Biochemist: The target is an excisionase from Actinomycetes, possibly just one domain of it: MAHALPPLATAAEVSAYLRTPLETLKYWRARRRGPAWVKVGAAVRYRREDVEQYLAANTQQPRSPQQSRRRNRAA

The starting nanobody, numbered sequentially along its chain, is: QVQLQESGGGLVQAGGSLRLSCAASGSTSSIIGMGWYRQAPGKEREFVATIINGYLTVYADSVKGRFTISRDNAKNTVYLQMNSLKPEDTAVYYCAVLELDLRPARLRVSYWGQGTQVTVSS

Structure prediction before any mutation:
Amino acid sequence: MAHALPPLATAAEVSAYLRTPLETLKYWRARRRGPAWVKVGAAVRYRREDVEQYLAANTQQPRSPQQSRRRNRAA
Amino acid sequence: QVQLQESGGGLVQAGGSLRLSCAASGSTSSIIGMGWYRQAPGKEREFVATIINGYLTVYADSVKGRFTISRDNAKNTVYLQMNSLKPEDTAVYYCAVLELDLRPARLRVSYWGQGTQVTVSS
């Protein structure tokens, strides 16, 4: 099943973890969106706690319910 | 399409315990997390707990230490163990499926369950 990220994760590891393409992560980095990241030499790395904080911050703000419609989109 | 089936609600005395379950079925490959939200009469729906990728748990401050969210690793089924229940916990509890939105880059509830009533009497 799901696996915890290593303490200092590669972009490929974060891509699998978030189910998000590498190119999307690259786009987010360029636009200062998504999880925080750092450079280690020339390599991009993500701290586990920063990825986890990104996810936690985005789960604590529920949407207002809409009683007769699906608000978010089709599955 | 994702279908959510909640169970485990009911009436319980203050100080008691209940365990909620929610099974997700259908097209589940994009699910990154599952969780619980609740809505008391006359109030807005509020976050209770979520479990992301089967291990990362997040709790509302009001339930921390009393509620435990967990997931069956072999299934898309999530549980909420609710201990030390208080009358203030009375609400309809909704199972939620979380997916990552690409635009914007954020988590979003993509499916809601129908809800299960939890009533805690004093």
């Amino acid at each position: 099943m799901a696996h915890a990220l290593p303490p200092l994760a590669t972009a490929a590891e974060v891509s699998a973890y978030l189910r998000t393409p590498l190119e999307t992560l690259k786009y987010w980095r360029a636009r200062r969106r998504g999880p925080a990241w750092v450079k280690v030499g020339a390599a991009v790395r993500y701290r586990r706690e920063d990825v986890e904080q990104y996810l936690a911050a985005n789960t604590q703000q529920p949407r207002s319910p809409q009683q007769s419609r699906r608000r978010n989109r089709a599955a | 399409q994702v279908q959510l089936q909640e169970s485990g609600g009911g009436l319980v005395q203050a100080g008691g315990s209940l365990r909620l379950s929610c099974a997700a079925s259908g097209s589940t490959s994009s699910i990154i997390g599952m969780g619980w939200y609740r809505q008391a009469p006359g109030k807005e729906r509020e976050f209770v707990a979520t479990i992301i990728n089967g291990y990362l748990t997040v709790y509302a401050d009001s339930v921390k230490g009393r509620f435990t969210i967990s997931r069956d690793n072999a299934k898309n089924t999530v549980y909420l163990q609710m201990n030390s229940l208080k009358p203030e916990d009375t609400a309809v509890y909704y199972c939620a499926v979380l997916e990552l939105d690409l635009r914007p880059a954020r988590l979003r509830v993509s499916y809601w369950g129908q809800g299960t009533q939890v009533t805690v009497s004093s």

Structural biologist: All the structures here, and the effect of every mutation, come from computational prediction rather than measurement.

Biochemist: The first step pairs G54M in the nanobody's CDR2 with L107T in CDR3. Would they tighten or loosen the predicted grip on the target?

Structural biologist: Neither Gly54 nor Leu107 has known partners, because the starting design can't be placed reliably on the target. The pair is predicted to loosen the grip. The variant's position is uncertain too, and I can't tell which mutation is responsible.

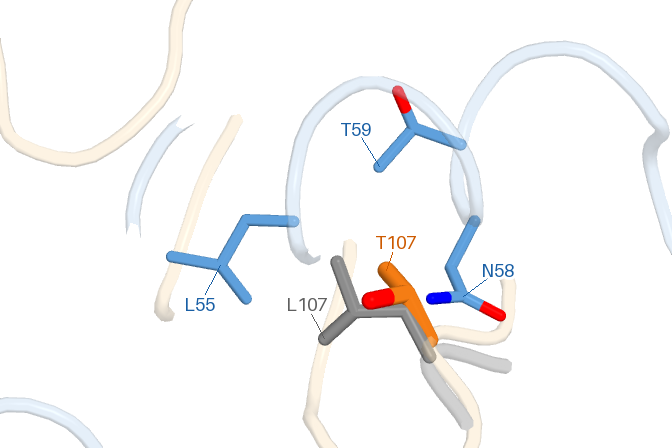
L107T beside the target's Leu55, Asn58 and Thr59, with the old side chain gray, the new one orange and target residues blue. Only one of the repeated predictions is pictured each time, with dashes for its possible hydrogen bonds; only those that persist from model to model count as bonds in the text.

Biochemist: Does the S30R variant, changed in CDR1, hold on more tightly?

Structural biologist: Ser30's contacts are also unknown. Seemingly not; the modelled grip stays similar. The longer, positive side chain brings no dependable binding arrangement, so we keep the parent.

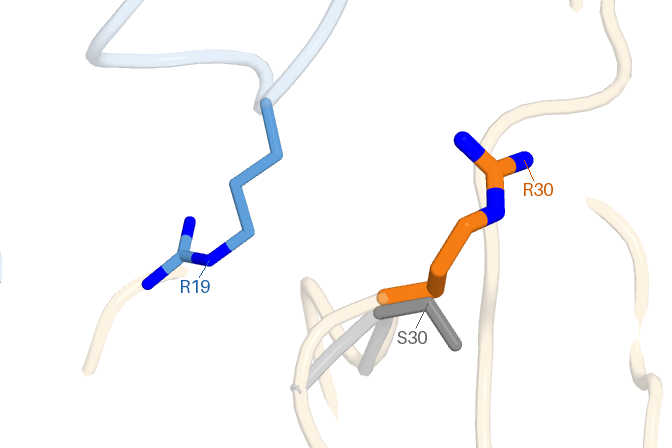
S30R beside the target's Arg19.

Biochemist: Is binding preserved with L102E and L107R, both in CDR3?

Structural biologist: Neither leucine has a trustworthy contact to begin with. No, predicted binding is reduced. Trading hydrophobic side chains for charges could make the loop harder to bury, but the complex remains too uncertain to say.

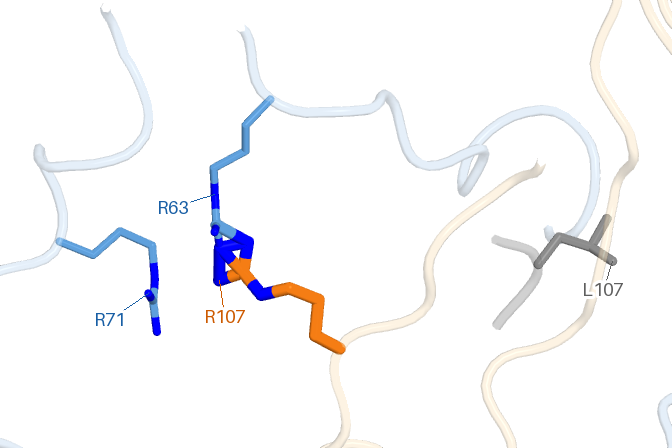
L107R near the target's Arg63 and Arg71, with the old binder laid onto the new pose.

Biochemist: Would L107G alone tighten or loosen the grip?

Structural biologist: That removes the side chain of Leu107, still without defined partners. Loosen it, by prediction. Glycine may make an unanchored loop floppier, though there are no reliable contacts to check that against.

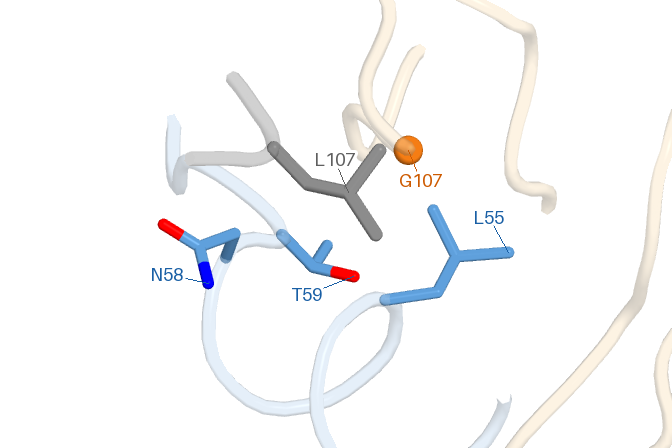
L107G beside the target's Leu55, Asn58 and Thr59.

Biochemist: Does R103D, a charge reversal in CDR3, hold on more tightly?

Structural biologist: What Arg103 touches is unresolved. Seemingly not; the computed grip stays similar. Asp103 does form a salt bridge with the target's Arg33, but that isn't enough to displace the parent.

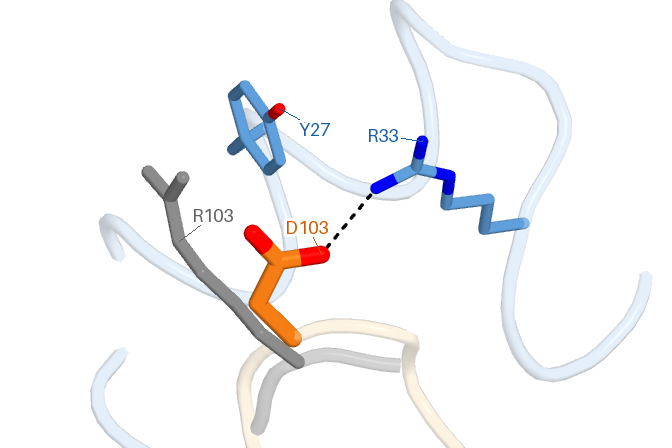
R103D with the target's Tyr27 and Arg33.

Biochemist: Is binding preserved with P104S, next door?

Structural biologist: Pro104 has no established partners either. Predicted binding is preserved and greatly improved, so this becomes the parent, and its contacts can now be read. Ser104 itself only grazes the target's Arg33 and Tyr54. I infer that losing proline's backbone constraint lets the neighboring CDR3 residues settle against the target.

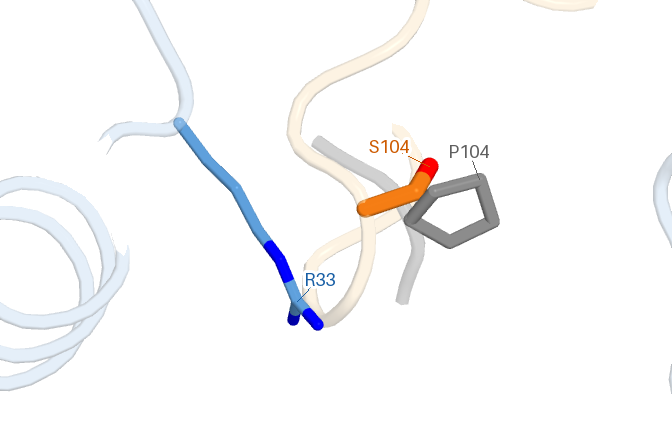
P104S beside the target's Arg33.

Biochemist: Would S30T tighten or loosen the new parent's grip?

Structural biologist: Ser30 now just brushes Arg19, in a target loop. Neither, the prediction suggests. Threonine makes the same glancing contact, probably because an extra methyl group adds little reach. Serine stays.

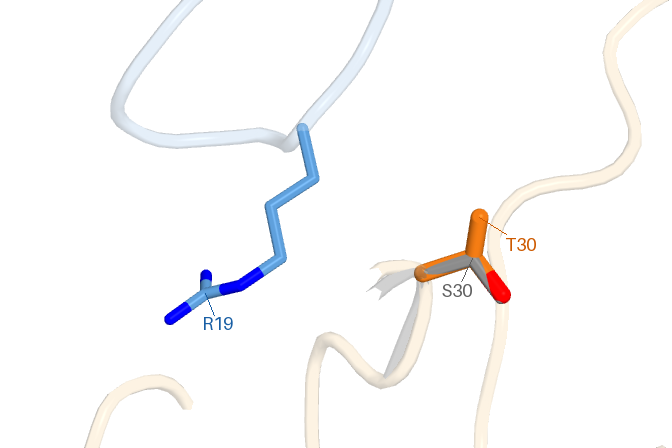
S30T near the target's Arg19, with the old binder laid onto the new pose.

Biochemist: Does the L107F variant hold on more tightly?

Structural biologist: Leu107 rests against the target's helical Leu55 and Asn58, with a backbone hydrogen bond to Asn58. Seemingly not; the modelled grip stays similar. Phe107 also reaches Thr59 but loses that bond, while the nanobody's Ala105 gains a backbone bond to Asn58. Its Leu100 swaps the target's Leu18 for Trp28, and its Asn53 loses a hydrogen bond to Arg19. Gains and losses appear to cancel, and we keep leucine.

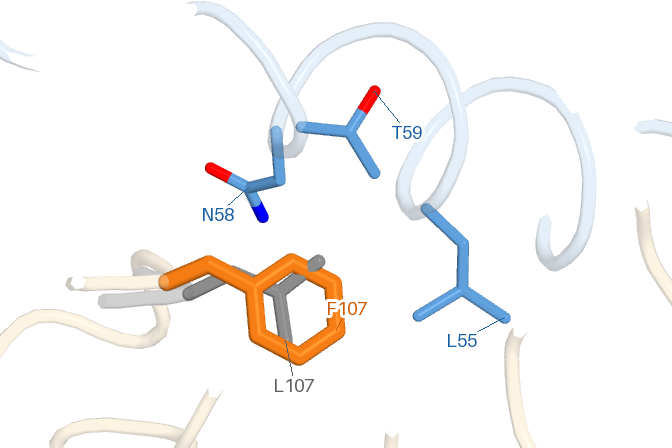
L107F with the target's Leu55, Asn58 and Thr59.

Biochemist: Is binding preserved with A105I and L107A together?

Structural biologist: Ala105 nestles against the target's Trp28 and Arg33 and hydrogen-bonds through its backbone to Tyr54, while Leu107 lies on Leu55 and Asn58. No, predicted binding is sharply reduced, and the nanobody no longer has a convincing placement. Branched isoleucine may not fit where alanine does, but this step can't separate that from shortening Leu107. Both mutations are dropped.

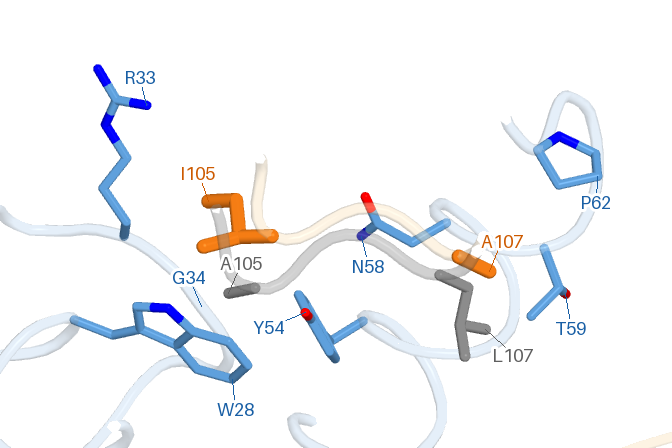
A105I and L107A among target residues including Trp28, Arg33, Tyr54 and Asn58.

Biochemist: Would S104T tighten or loosen the grip?

Structural biologist: Ser104 has only its light touch on the target's Arg33 and Tyr54. Neither, going by the prediction. Threonine skims the same residues, which fits the idea that escaping proline matters more here than any side-chain contact. We keep serine.

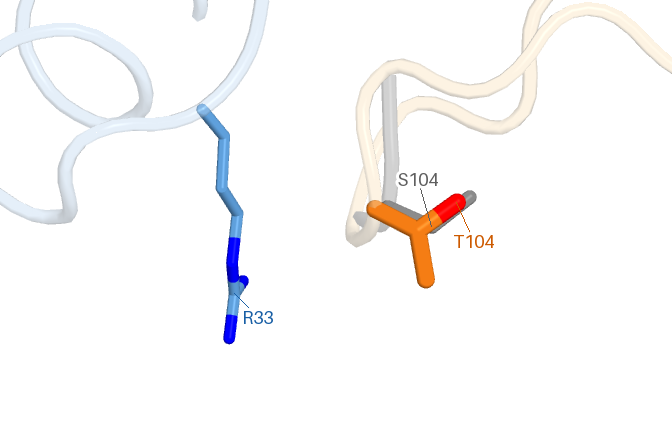
S104T beside the target's Arg33.

Biochemist: Does a variant with T50R in CDR2 and R106P in CDR3 hold on more tightly?

Structural biologist: Thr50 leans on the target's Thr59, and Arg106 sits near the like-charged Arg63. Seemingly not; its predicted grip loosens greatly. Arg50 hydrogen-bonds to the target's Ala56 backbone, Pro106 meets its Tyr54, and the nanobody's Leu100 and Leu102 gain contacts. But its Phe47 leaves Gln60, Leu102 leaves Thr24, and Ala105 leaves Arg33. The bulky arginine or the rigid proline may shift the fit, outweighing any relief from charge repulsion. The parent stands.

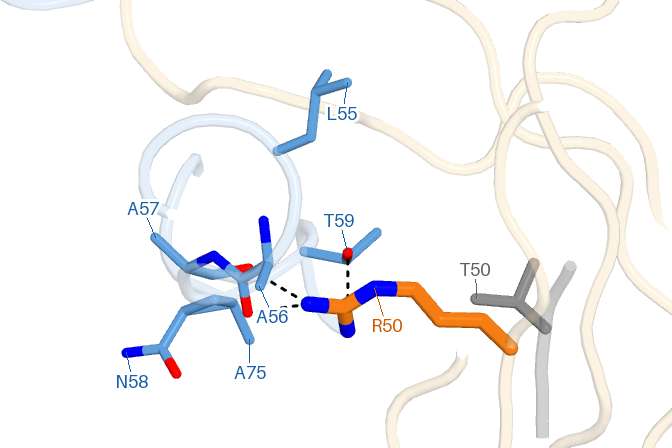
T50R beside target residues including Leu55, Ala56, Asn58 and Thr59.

Biochemist: Is binding preserved when S30R is made in the current parent?

Structural biologist: Ser30 still only brushes the target's Arg19. Preserved and improved, by prediction, so S30R is carried forward. Arg30 hydrogen-bonds to the backbone of Arg19, and the nanobody's Leu100 gains contact with Trp28 and Leu55. Arginine can apparently reach a backbone that serine and threonine cannot, despite the like charge nearby. It probably helps now because the nanobody is already seated.

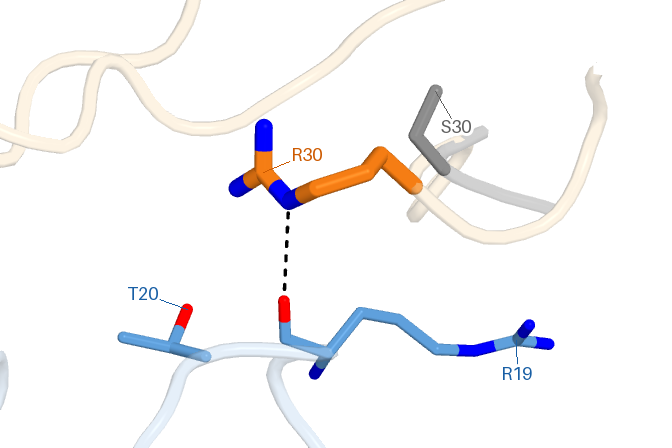
S30R with the target's Arg19 and Thr20.

Biochemist: Would R103D tighten or loosen this parent's grip?

Structural biologist: Arg103 makes a backbone hydrogen bond to the target's Arg33. Neither; the computed grip is about the same. Asp103 keeps that bond and adds a salt bridge to Arg33 and a hydrogen bond to Tyr27. The chemistry looks complementary, so the contacts don't explain the lack of gain. Arginine stays.

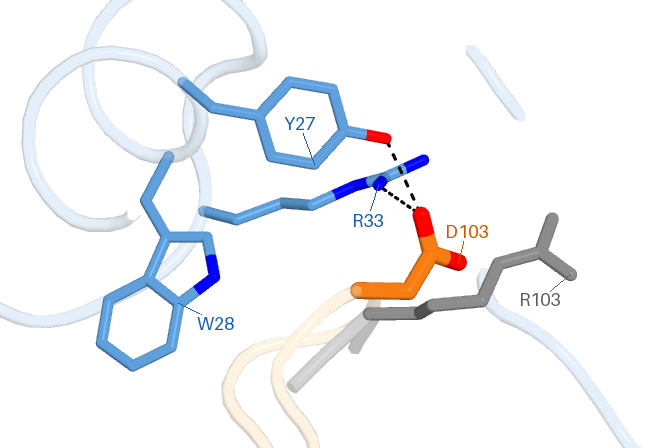
R103D with the target's Tyr27, Trp28 and Arg33.

Biochemist: Does L56V, in CDR2, hold on more tightly?

Structural biologist: Leu56 lies across Glu52 and Leu55 on a target helix. Seemingly not; the modelled grip loosens. Val56 retains Glu52 but loses Leu55, so it is probably too short to cover that hydrophobic patch. We keep leucine.

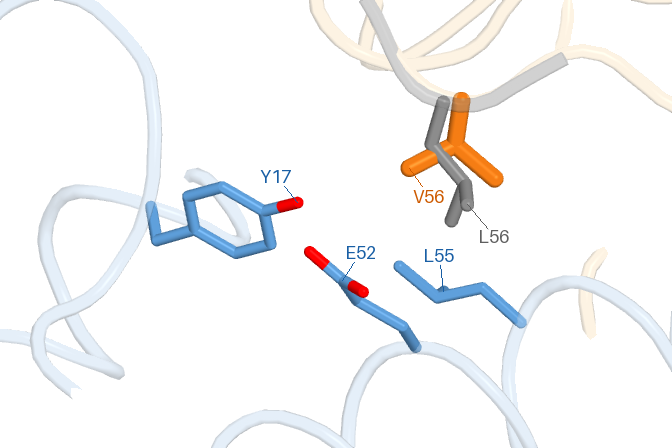
L56V with the target's Tyr17, Glu52 and Leu55.

Biochemist: Is binding preserved with R103D and L107G combined?

Structural biologist: Arg103 has its backbone bond to the target's Arg33, while Leu107 covers Leu55, Asn58 and Thr59 and bonds through its backbone to Asn58. Predicted binding is preserved and improved, and both mutations enter the parent. Asp103 again forms the salt bridge and both hydrogen bonds, and now also presses against Tyr27. Gly107 keeps only a backbone-to-backbone bond with Asn58, while the nanobody's Leu100 and Ala105 gain packing on Tyr54.

Biochemist: Which mutation accounts for that?

Structural biologist: R103D alone changed little in this parent, so glycine seems to contribute, perhaps by letting an anchored loop sit closer. But L107G alone was tried only in the starting design, where it lowered predicted binding, so it may need the aspartate or the earlier mutations.

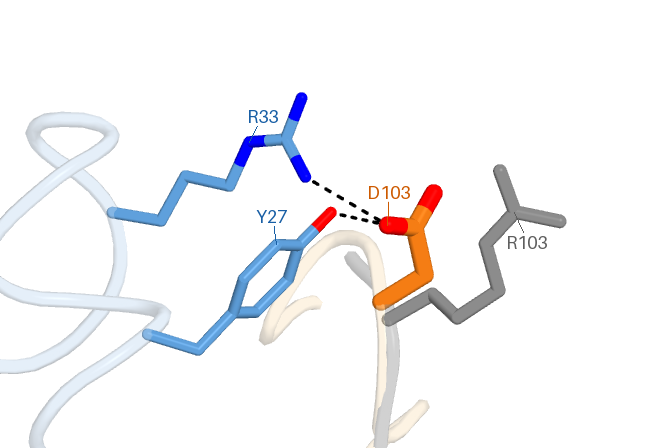
R103D with the target's Tyr27 and Arg33.

Biochemist: Would N53A, in CDR2, tighten or loosen the grip?

Structural biologist: Asn53 rests on the target's Tyr17 and hydrogen-bonds to its backbone. Loosen it, the prediction says. Ala53 still touches Tyr17 but can't make that bond, and the nanobody's Ile31 loses its backbone bond to Arg19. The amide likely helps hold both CDR1 and CDR2 against this stretch, and it stays.

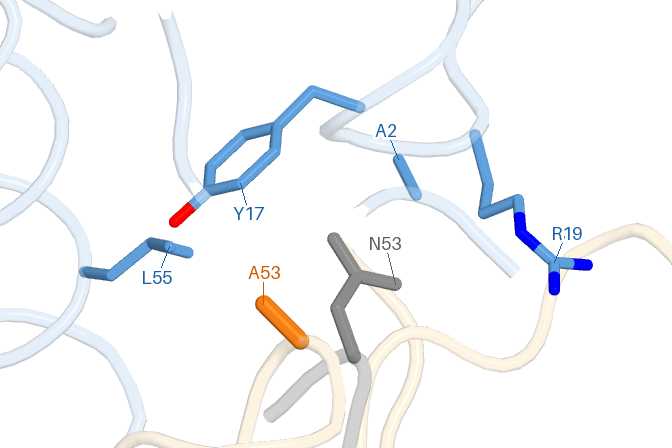
N53A with the target's Ala2, Tyr17, Arg19 and Leu55.

Biochemist: Does the G54F variant hold on more tightly?

Structural biologist: Gly54 scarcely meets the target's Ala2. Seemingly not; its predicted grip loosens. Phe54 lies against Met1 and Ala2, but the nanobody's framework Tyr37 loses its hydrogen bond to the Thr59 backbone. Contact with a probably mobile terminus may be worth little, and the ring may nudge the nanobody out of position. Glycine stays.

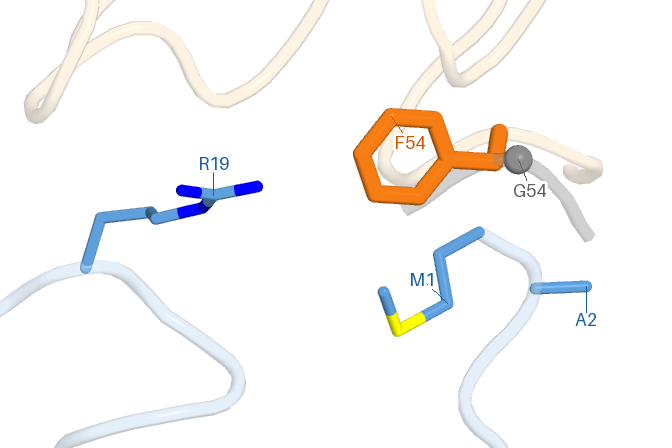
G54F with the target's Met1, Ala2 and Arg19.

Biochemist: Which design is best overall?

Structural biologist: The one carrying S30R, R103D, P104S and L107G. It has a confidently modelled interface and is predicted to bind far better than the start: QVQLQESGGGLVQAGGSLRLSCAASGSTSRIIGMGWYRQAPGKEREFVATIINGYLTVYADSVKGRFTISRDNAKNTVYLQMNSLKPEDTAVYYCAVLELDLDSARGRVSYWGQGTQVTVSS

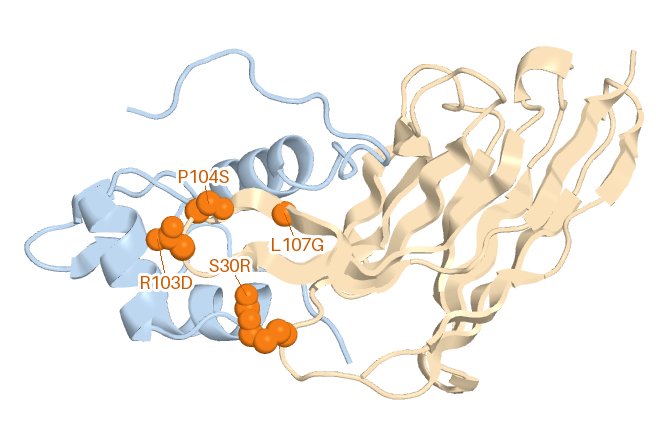
The final complex, with the target pale blue, the binder pale orange and side chains that differ from the start as orange spheres.

Biochemist: So what does this target want from a binder?

Structural biologist: The predictions favor a CDR3 free to settle against the target's Trp28, Arg33 and Tyr54. That means serine or threonine at nanobody position 104, with Leu100, Leu102 and small Ala105 supplying hydrophobic contact. They favor Asp103, facing the target's Tyr27 and Arg33, when paired with Gly107 beside Asn58.

Elsewhere, they favor long Arg30 and polar Asn53 for hydrogen bonds to the backbone of the target's Arg19 and Tyr17, and Leu56 for covering its Leu55. The nanobody's framework Tyr37, Phe47 and Trp112 complete the interface along the target's Thr59, Gln60 and Pro62.

In the nanobody, they argue against proline at 104, a bulky ring at 54, shortening Asn53 or Leu56, and the pairs A105I with L107A and T50R with R106P. They also suggest that a mutation which does nothing for a poorly seated binder can help once it has a stable fit.